Binding a cyanobacterial thioredoxin-like domain

The site on this thioredoxin-like fold domain-containing protein from Cyanophyceae is assembled from loops and short stretches of helix. Leucine, isoleucine and proline lie among polar side chains, charges and exposed backbone. A binder must cover the nonpolar surface while compensating any polar groups that it strips of water. The binder here is a helical miniprotein of 70 residues. Nothing described was made or assayed; every structure and binding effect is a prediction.

Target sequence: MDTLNIEIIGLNTESRRLLENNVCTAVAKLGVPAKVNCNSDLGEINRRRLRCTPALIVNGQIICQGKILASKQIQSLLLESIG

Starting binder: SPNKKEKRRELRELARIIMPTILGEPPSEKVIDKIADKMIKENGDFVDIDTMVKLGKEFLKEDKKEKKKQ

Structure prediction before any mutation:
Amino acid sequence: MDTLNIEIIGLNTESRRLLENNVCTAVAKLGVPAKVNCNSDLGEINRRRLRCTPALIVNGQIICQGKILASKQIQSLLLESIG
Amino acid sequence: SPNKKEKRRELRELARIIMPTILGEPPSEKVIDKIADKMIKENGDFVDIDTMVKLGKEFLKEDKKEKKKQ
Repeated sequence: MDTLNIEIIGLNTESRRLLENNVCTAVAKLGVPAKVNCNSDLGEINRRRLRCTPALIVNGQIICQGKILASKQIQSLLLESIG
Repeated sequence: SPNKKEKRRELRELARIIMPTILGEPPSEKVIDKIADKMIKENGDFVDIDTMVKLGKEFLKEDKKEKKKQ
């Protein structure tokens, strides 16, 4: 069984925290093993060639940037990442 | 609640990381300050990297123009 590696990258802002909360809610709702890391290492924005923040990254794939997905949308995207 | 001082600091640090390669030279602290201040007013909590690049190019040009007047 593989643990999802979920990263949230962006400035230390309310929008990033809202995305974090929505991700944590989605993970809890699905009941899947996941490691959630919130990262304000600004060098990662450059290294990953992000265009907008906050960004949601699952298992190394950029899932979204510059928007705050709702928990239900995140649930659907996480299920696709498993599959 | 939002911490505008911390957000400004982070935007300045981000500009220091990405702008040297884009501009072909390290930006002055004045240019970095202008980028951060403008983005705080216009972008809220989101960061649009293309906007940062555009502002950096604009403010560098303005800074060089002001230095010629000296």

The binder presents its first helix, a loop spanning positions 45 to 48, and the start of its third helix. Each candidate carries one or two swaps, written with binder numbering, and is compared with the current lead, initially the starting design.

The swap F46→A is strongly disfavored by the calculation. The phenylalanine projects from the binder's loop against target S15, P54, G66, K67 and I68. Alanine leaves only a methyl group to cover that surface, and no reliable bound arrangement emerges. The ring probably serves as a nonpolar anchor.

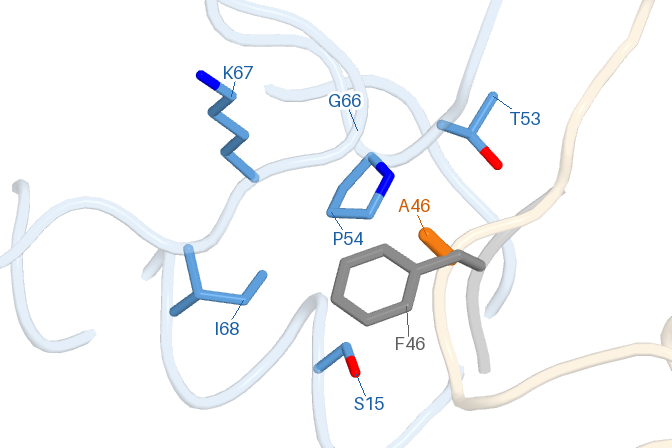
F46→A beside target S15, P54, G66 and I68, with the old side chain gray, the new one orange and target residues blue. Here and below, any dashes link polar atoms that lie close in one sampled model; the text counts only contacts that most of the models share.

Together, I17→K and D45→H rank far worse. In the first helix, I17 rests on target L42, G43 and N46. In the loop, D45 hydrogen-bonds to target S15 and to the backbone of E14 and S15. The candidate cannot be placed with confidence. Either a charge on the nonpolar contact or the loss of the carboxylate could be responsible.

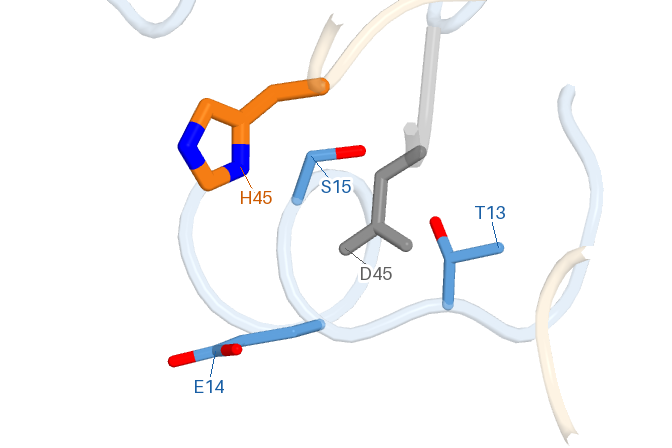
D45→H with target T13, E14 and S15.

With K7→L, predicted binding is stronger, and this candidate becomes the current lead. The lysine, in the first helix, only grazes target L11; leucine grazes both L11 and T13. Meanwhile binder E10 loses touch with target L42, and binder I17 with target N46. These contacts hardly explain the gain, though an uncharged, helix-friendly residue may suit the edge of a nonpolar patch.

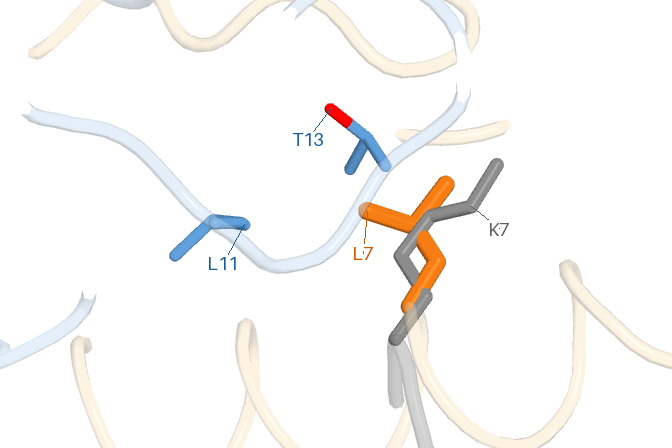
K7→L with target L11 and T13.

The pair D45→Y and I49→L comes out far behind in the prediction, which yields no dependable complex. Tyrosine replaces the compact hydrogen-bonding aspartate with a bulky ring. Leucine shifts the branch point of a side chain that, at the start of the third helix, lies against target I45 and R51 while its backbone bonds to that of R51. The two effects cannot be separated.

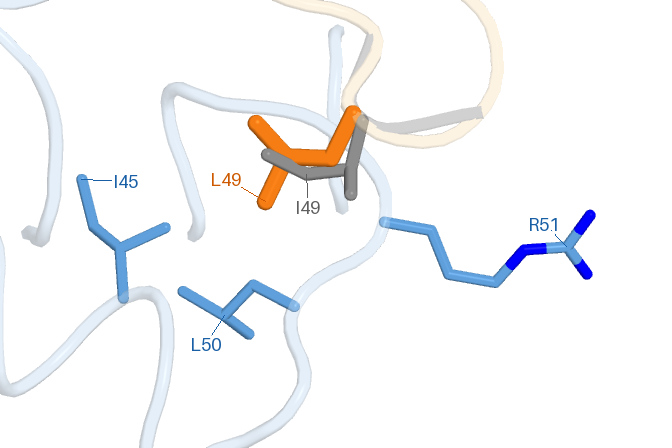
I49→L with target I45, L50 and R51.

N3→D leaves the ranking essentially unchanged, so the lead stays. Near the binder's amino terminus, a hydrogen bond to target E14 gives way to two negative charges close together. Water may screen the repulsion at this peripheral position.

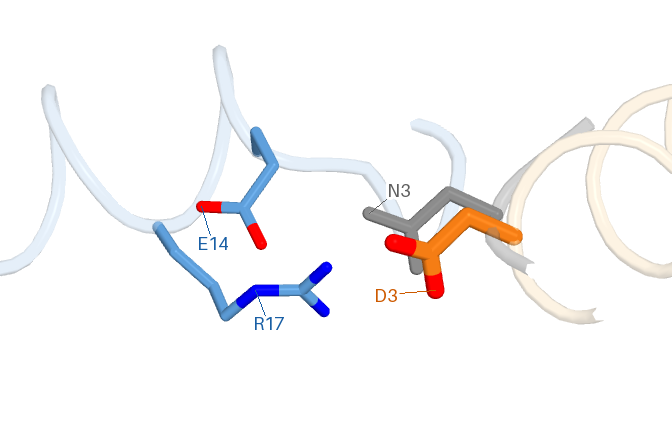
N3→D with target E14 and R17.

Combining E10→V with E13→D is predicted to impair binding severely. Binder E10 lies against target L11 and N12 and hydrogen-bonds to the N12 backbone. Valine touches target L11 and L42 but cannot make that bond, while the shorter aspartate at 13 no longer reaches L42. Binder L11, L14 and I18 also lose contacts. Both new residues are poorer helix formers, and the first helix may be seated less well as a whole.

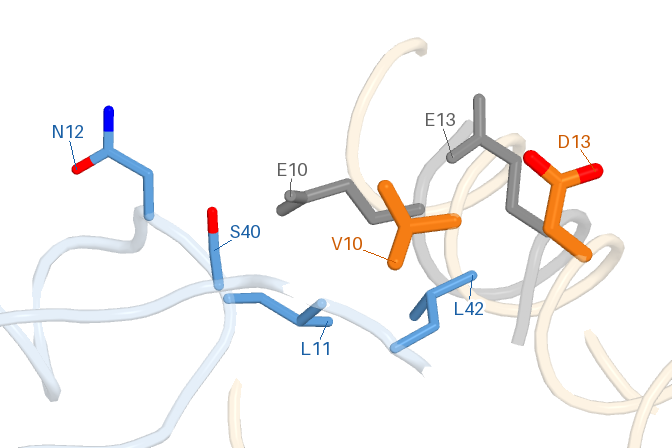
E10→V and E13→D with target L11, N12 and L42.

A candidate carrying N3→G and D48→E ranks about level with the lead and is set aside. Glycine gives up the hydrogen bond to target E14, further suggesting that the bond is worth little. In the loop, glutamate touches target C52 just as aspartate does.

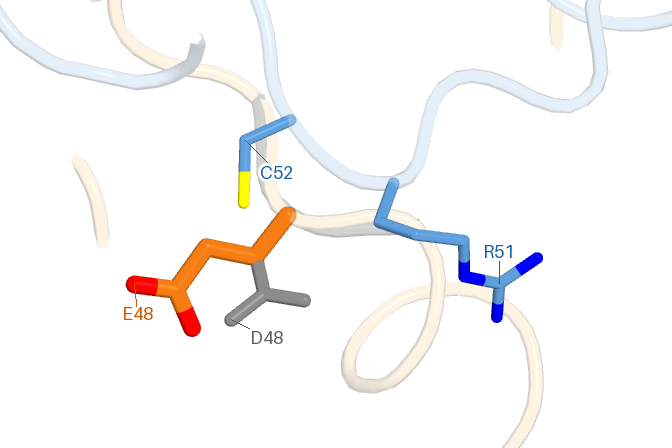
D48→E with target R51 and C52.

For E13→Q, the calculation shows no real preference, and E13 stays. Glutamine has the same reach as glutamate and keeps the contact with target L42, so the negative charge appears dispensable.

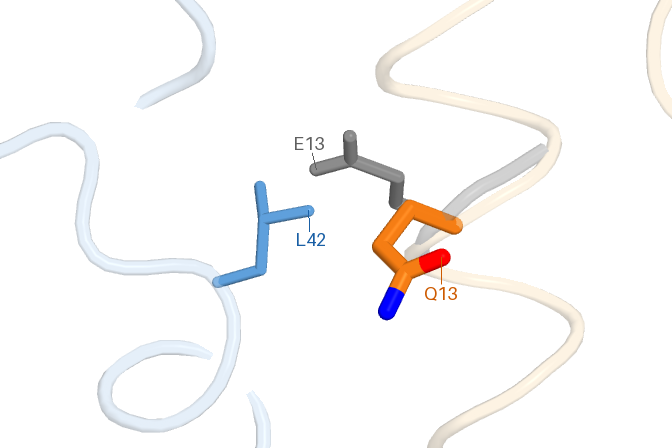
E13→Q with target L42.

When V47→P accompanies D48→G, predicted binding is much weaker. Binder V47 touches target L11 and pairs backbone to backbone with T53. Proline keeps the L11 contact and a hydrogen bond to T53, but has no amide hydrogen, and the backbone pairing is lost. Glycine only brushes target R51 and C52. Binder F46 loses target K67, although binder L7, I17 and D45 gain contacts. A constrained residue beside a very flexible one plausibly distorts the loop.

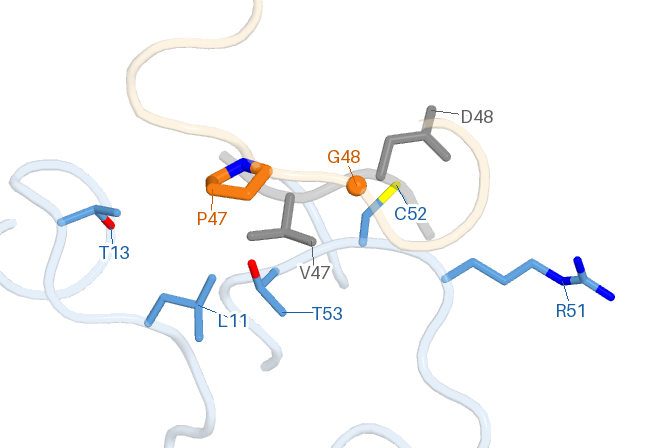
V47→P and D48→G with target L11, R51, C52 and T53.

D48→I comes out neither ahead nor behind and is not retained. Isoleucine maintains the contact with target C52, though neighboring binder I49 slips off target I45. Position 48 seems to accept acidic and nonpolar side chains alike.

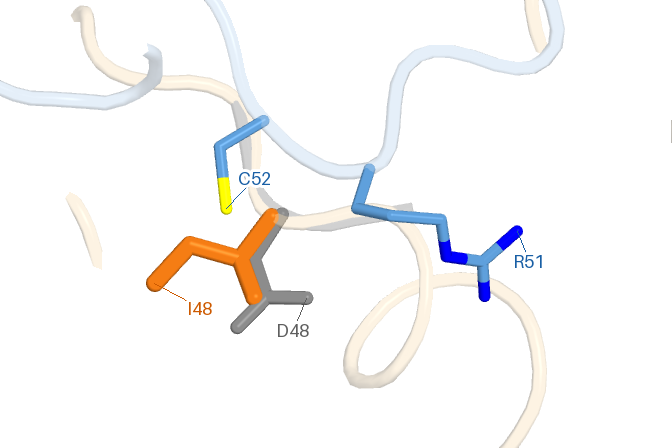
D48→I with target R51 and C52.

The candidate with F46→V ranks worse. Of the patch covered by the ring, valine reaches only target G66. The penalty is milder than with alanine, consistent with a larger nonpolar group preserving part of the anchor.

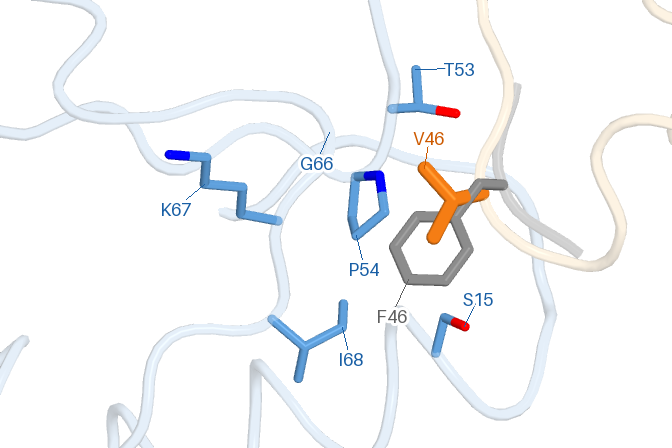
F46→V with target P54, G66, K67 and I68.

L7→M makes no appreciable difference to predicted binding, and leucine remains. Methionine settles properly against target L11 and T13, which leucine merely grazes. Closer packing here evidently does not guarantee a benefit.

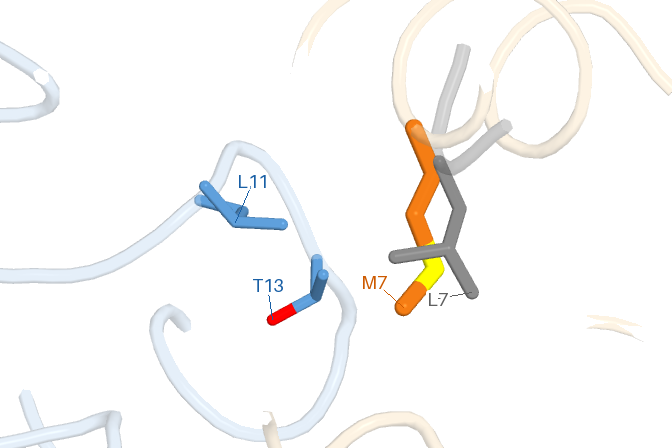
L7→M with target L11 and T13.

The swaps E10→Q and D33→N are favored by the calculation, and both pass into the current lead. Glutamine keeps the contacts with target L11 and N12, including the hydrogen bond to the N12 backbone. Position 33, in the second helix, makes no lasting contact in either form. A neutral amide may be cheaper to bury than a carboxylate, or less negative charge overall may help, but neither swap can be credited alone.

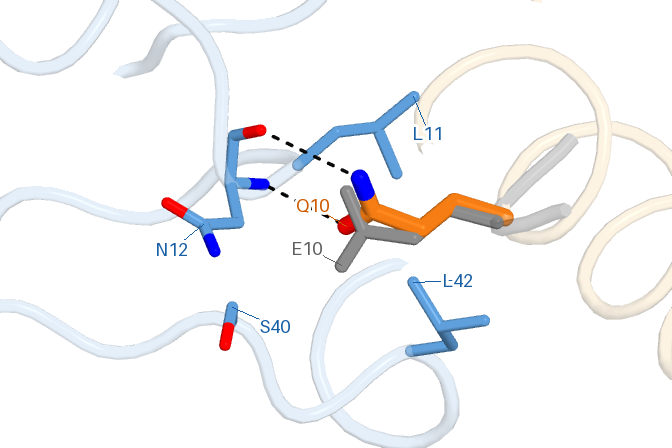
E10→Q with target L11, N12 and L42.

With K54→R and L60→M, the ranking holds steady and the lead is unchanged. Both swaps conserve side-chain character in the third helix, and neither position engages the target before or after.

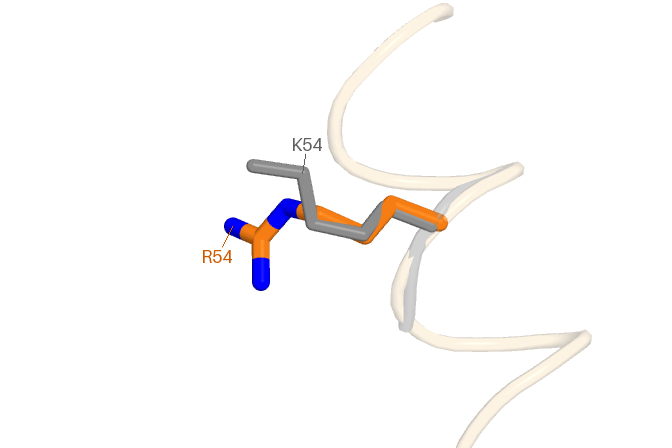
K54→R, with no target residue near enough to draw.

Paired, I22→K and I32→A are predicted to improve binding, and this candidate takes over as lead. The positions lie in the first and second helices, and neither holds a steady contact with the target. Elsewhere, binder I17 regains target N46 while binder L14 loses target L42. A small adjustment of the helices is conceivable, but the contacts leave the gain unexplained.

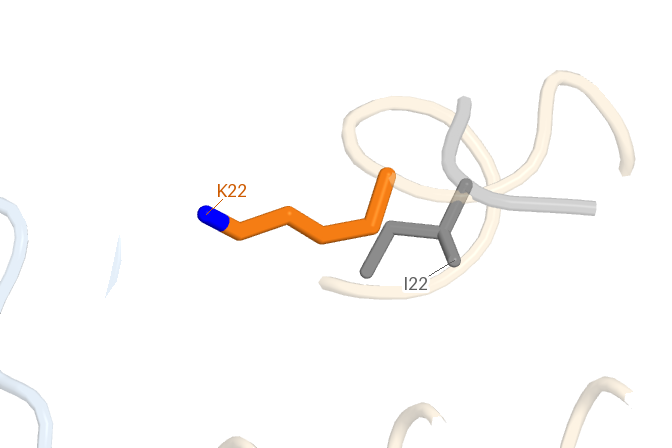
I22→K, with no target residue within drawing range.

T21→S ranks much the same and is not adopted. Serine keeps the hydroxyl, and the hydrogen bond from this first-helix position to target N46 persists. Binder L14 recovers target L42 without evident benefit. The threonine methyl group seems unnecessary.

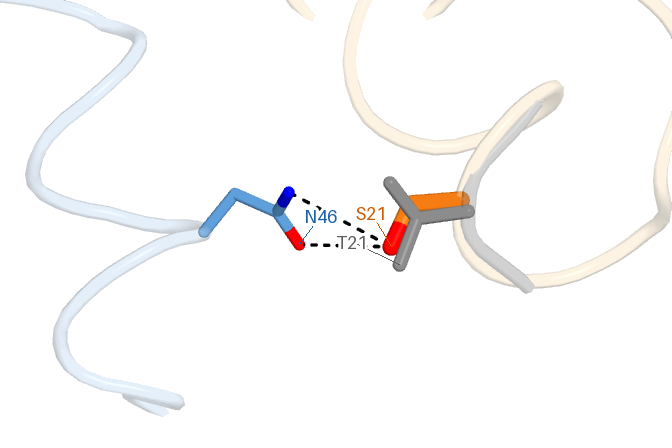
T21→S with target N46.

F46→I finishes roughly even in the prediction, so phenylalanine stays. Isoleucine touches only target G66 and I68, yet that includes the nonpolar I68 that valine misses. Although the lead has changed between these comparisons, the series suggests that sufficient nonpolar reach matters more than aromaticity.

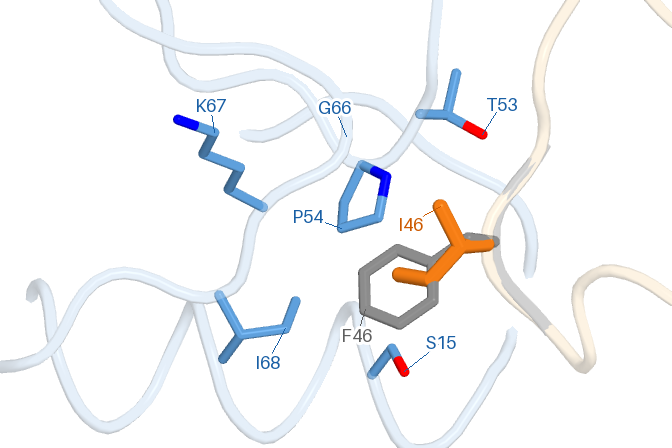
F46→I with target P54, G66, K67 and I68.

Joining V31→A to K54→R has no clear effect on predicted binding, and neither is kept. These second- and third-helix positions form no stable contact with the target, whichever residue they hold.

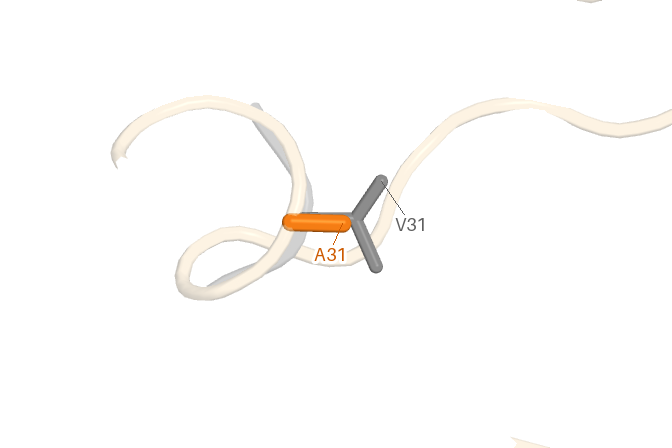
V31→A, with no target residue close enough to show.

D45→A is heavily disfavored by the calculation. Alanine still touches target T13, but the hydrogen bonds to S15 and to the E14 and S15 backbone vanish, and a regained contact between binder L14 and target L42 does not compensate. The carboxylate probably caps exposed amide groups at the start of a target helix. This isolated swap also suggests that losing D45 could account for much of the penalty in the histidine and tyrosine candidates.

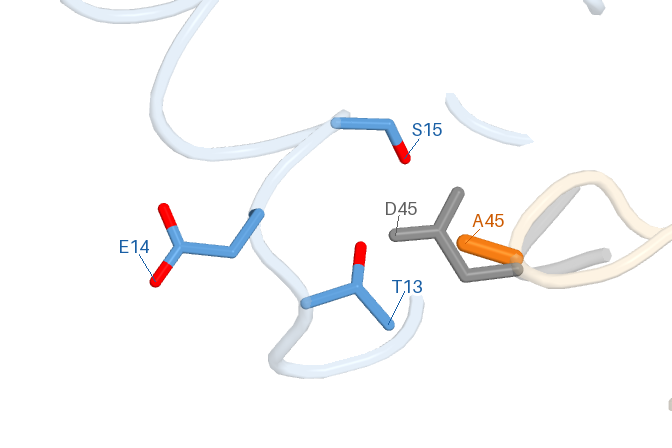
D45→A with target T13, E14 and S15.

The best design overall carries K7→L, E10→Q, I22→K, I32→A and D33→N. It ranks far better than the starting binder, and its interface is predicted with confidence.

Final binder: SPNKKELRRQLRELARIIMPTKLGEPPSEKVANKIADKMIKENGDFVDIDTMVKLGKEFLKEDKKEKKKQ

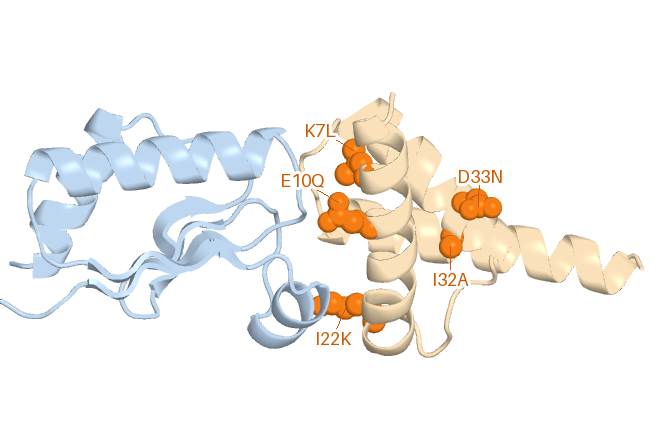
The final complex, with the target pale blue, the binder pale orange and the side chains that differ from the start as orange spheres.

The predictions favor a binder anchored through its loop. Position 45 calls for aspartate, facing target E14 and S15, and position 46 for a large nonpolar side chain, phenylalanine or isoleucine, against target G66 and I68. Binder V47 and I49 supply nonpolar contacts and backbone pairing with target T53 and R51, while position 48 tolerates varied side chains beside target C52.

Along the first helix, the favored designs place leucine or methionine at 7, a hydrogen-bonding residue such as glutamine at 10, glutamate or glutamine at 13, and a hydroxyl at 21. Nonpolar binder residues at 11, 14, 17 and 18 cover target L11, L42, I45 and N46. The calculations argue against replacing D45 or shrinking F46 to valine or alanine. They also discourage proline with glycine at 47 and 48, and valine with aspartate at 10 and 13, although those swaps were assessed only as pairs.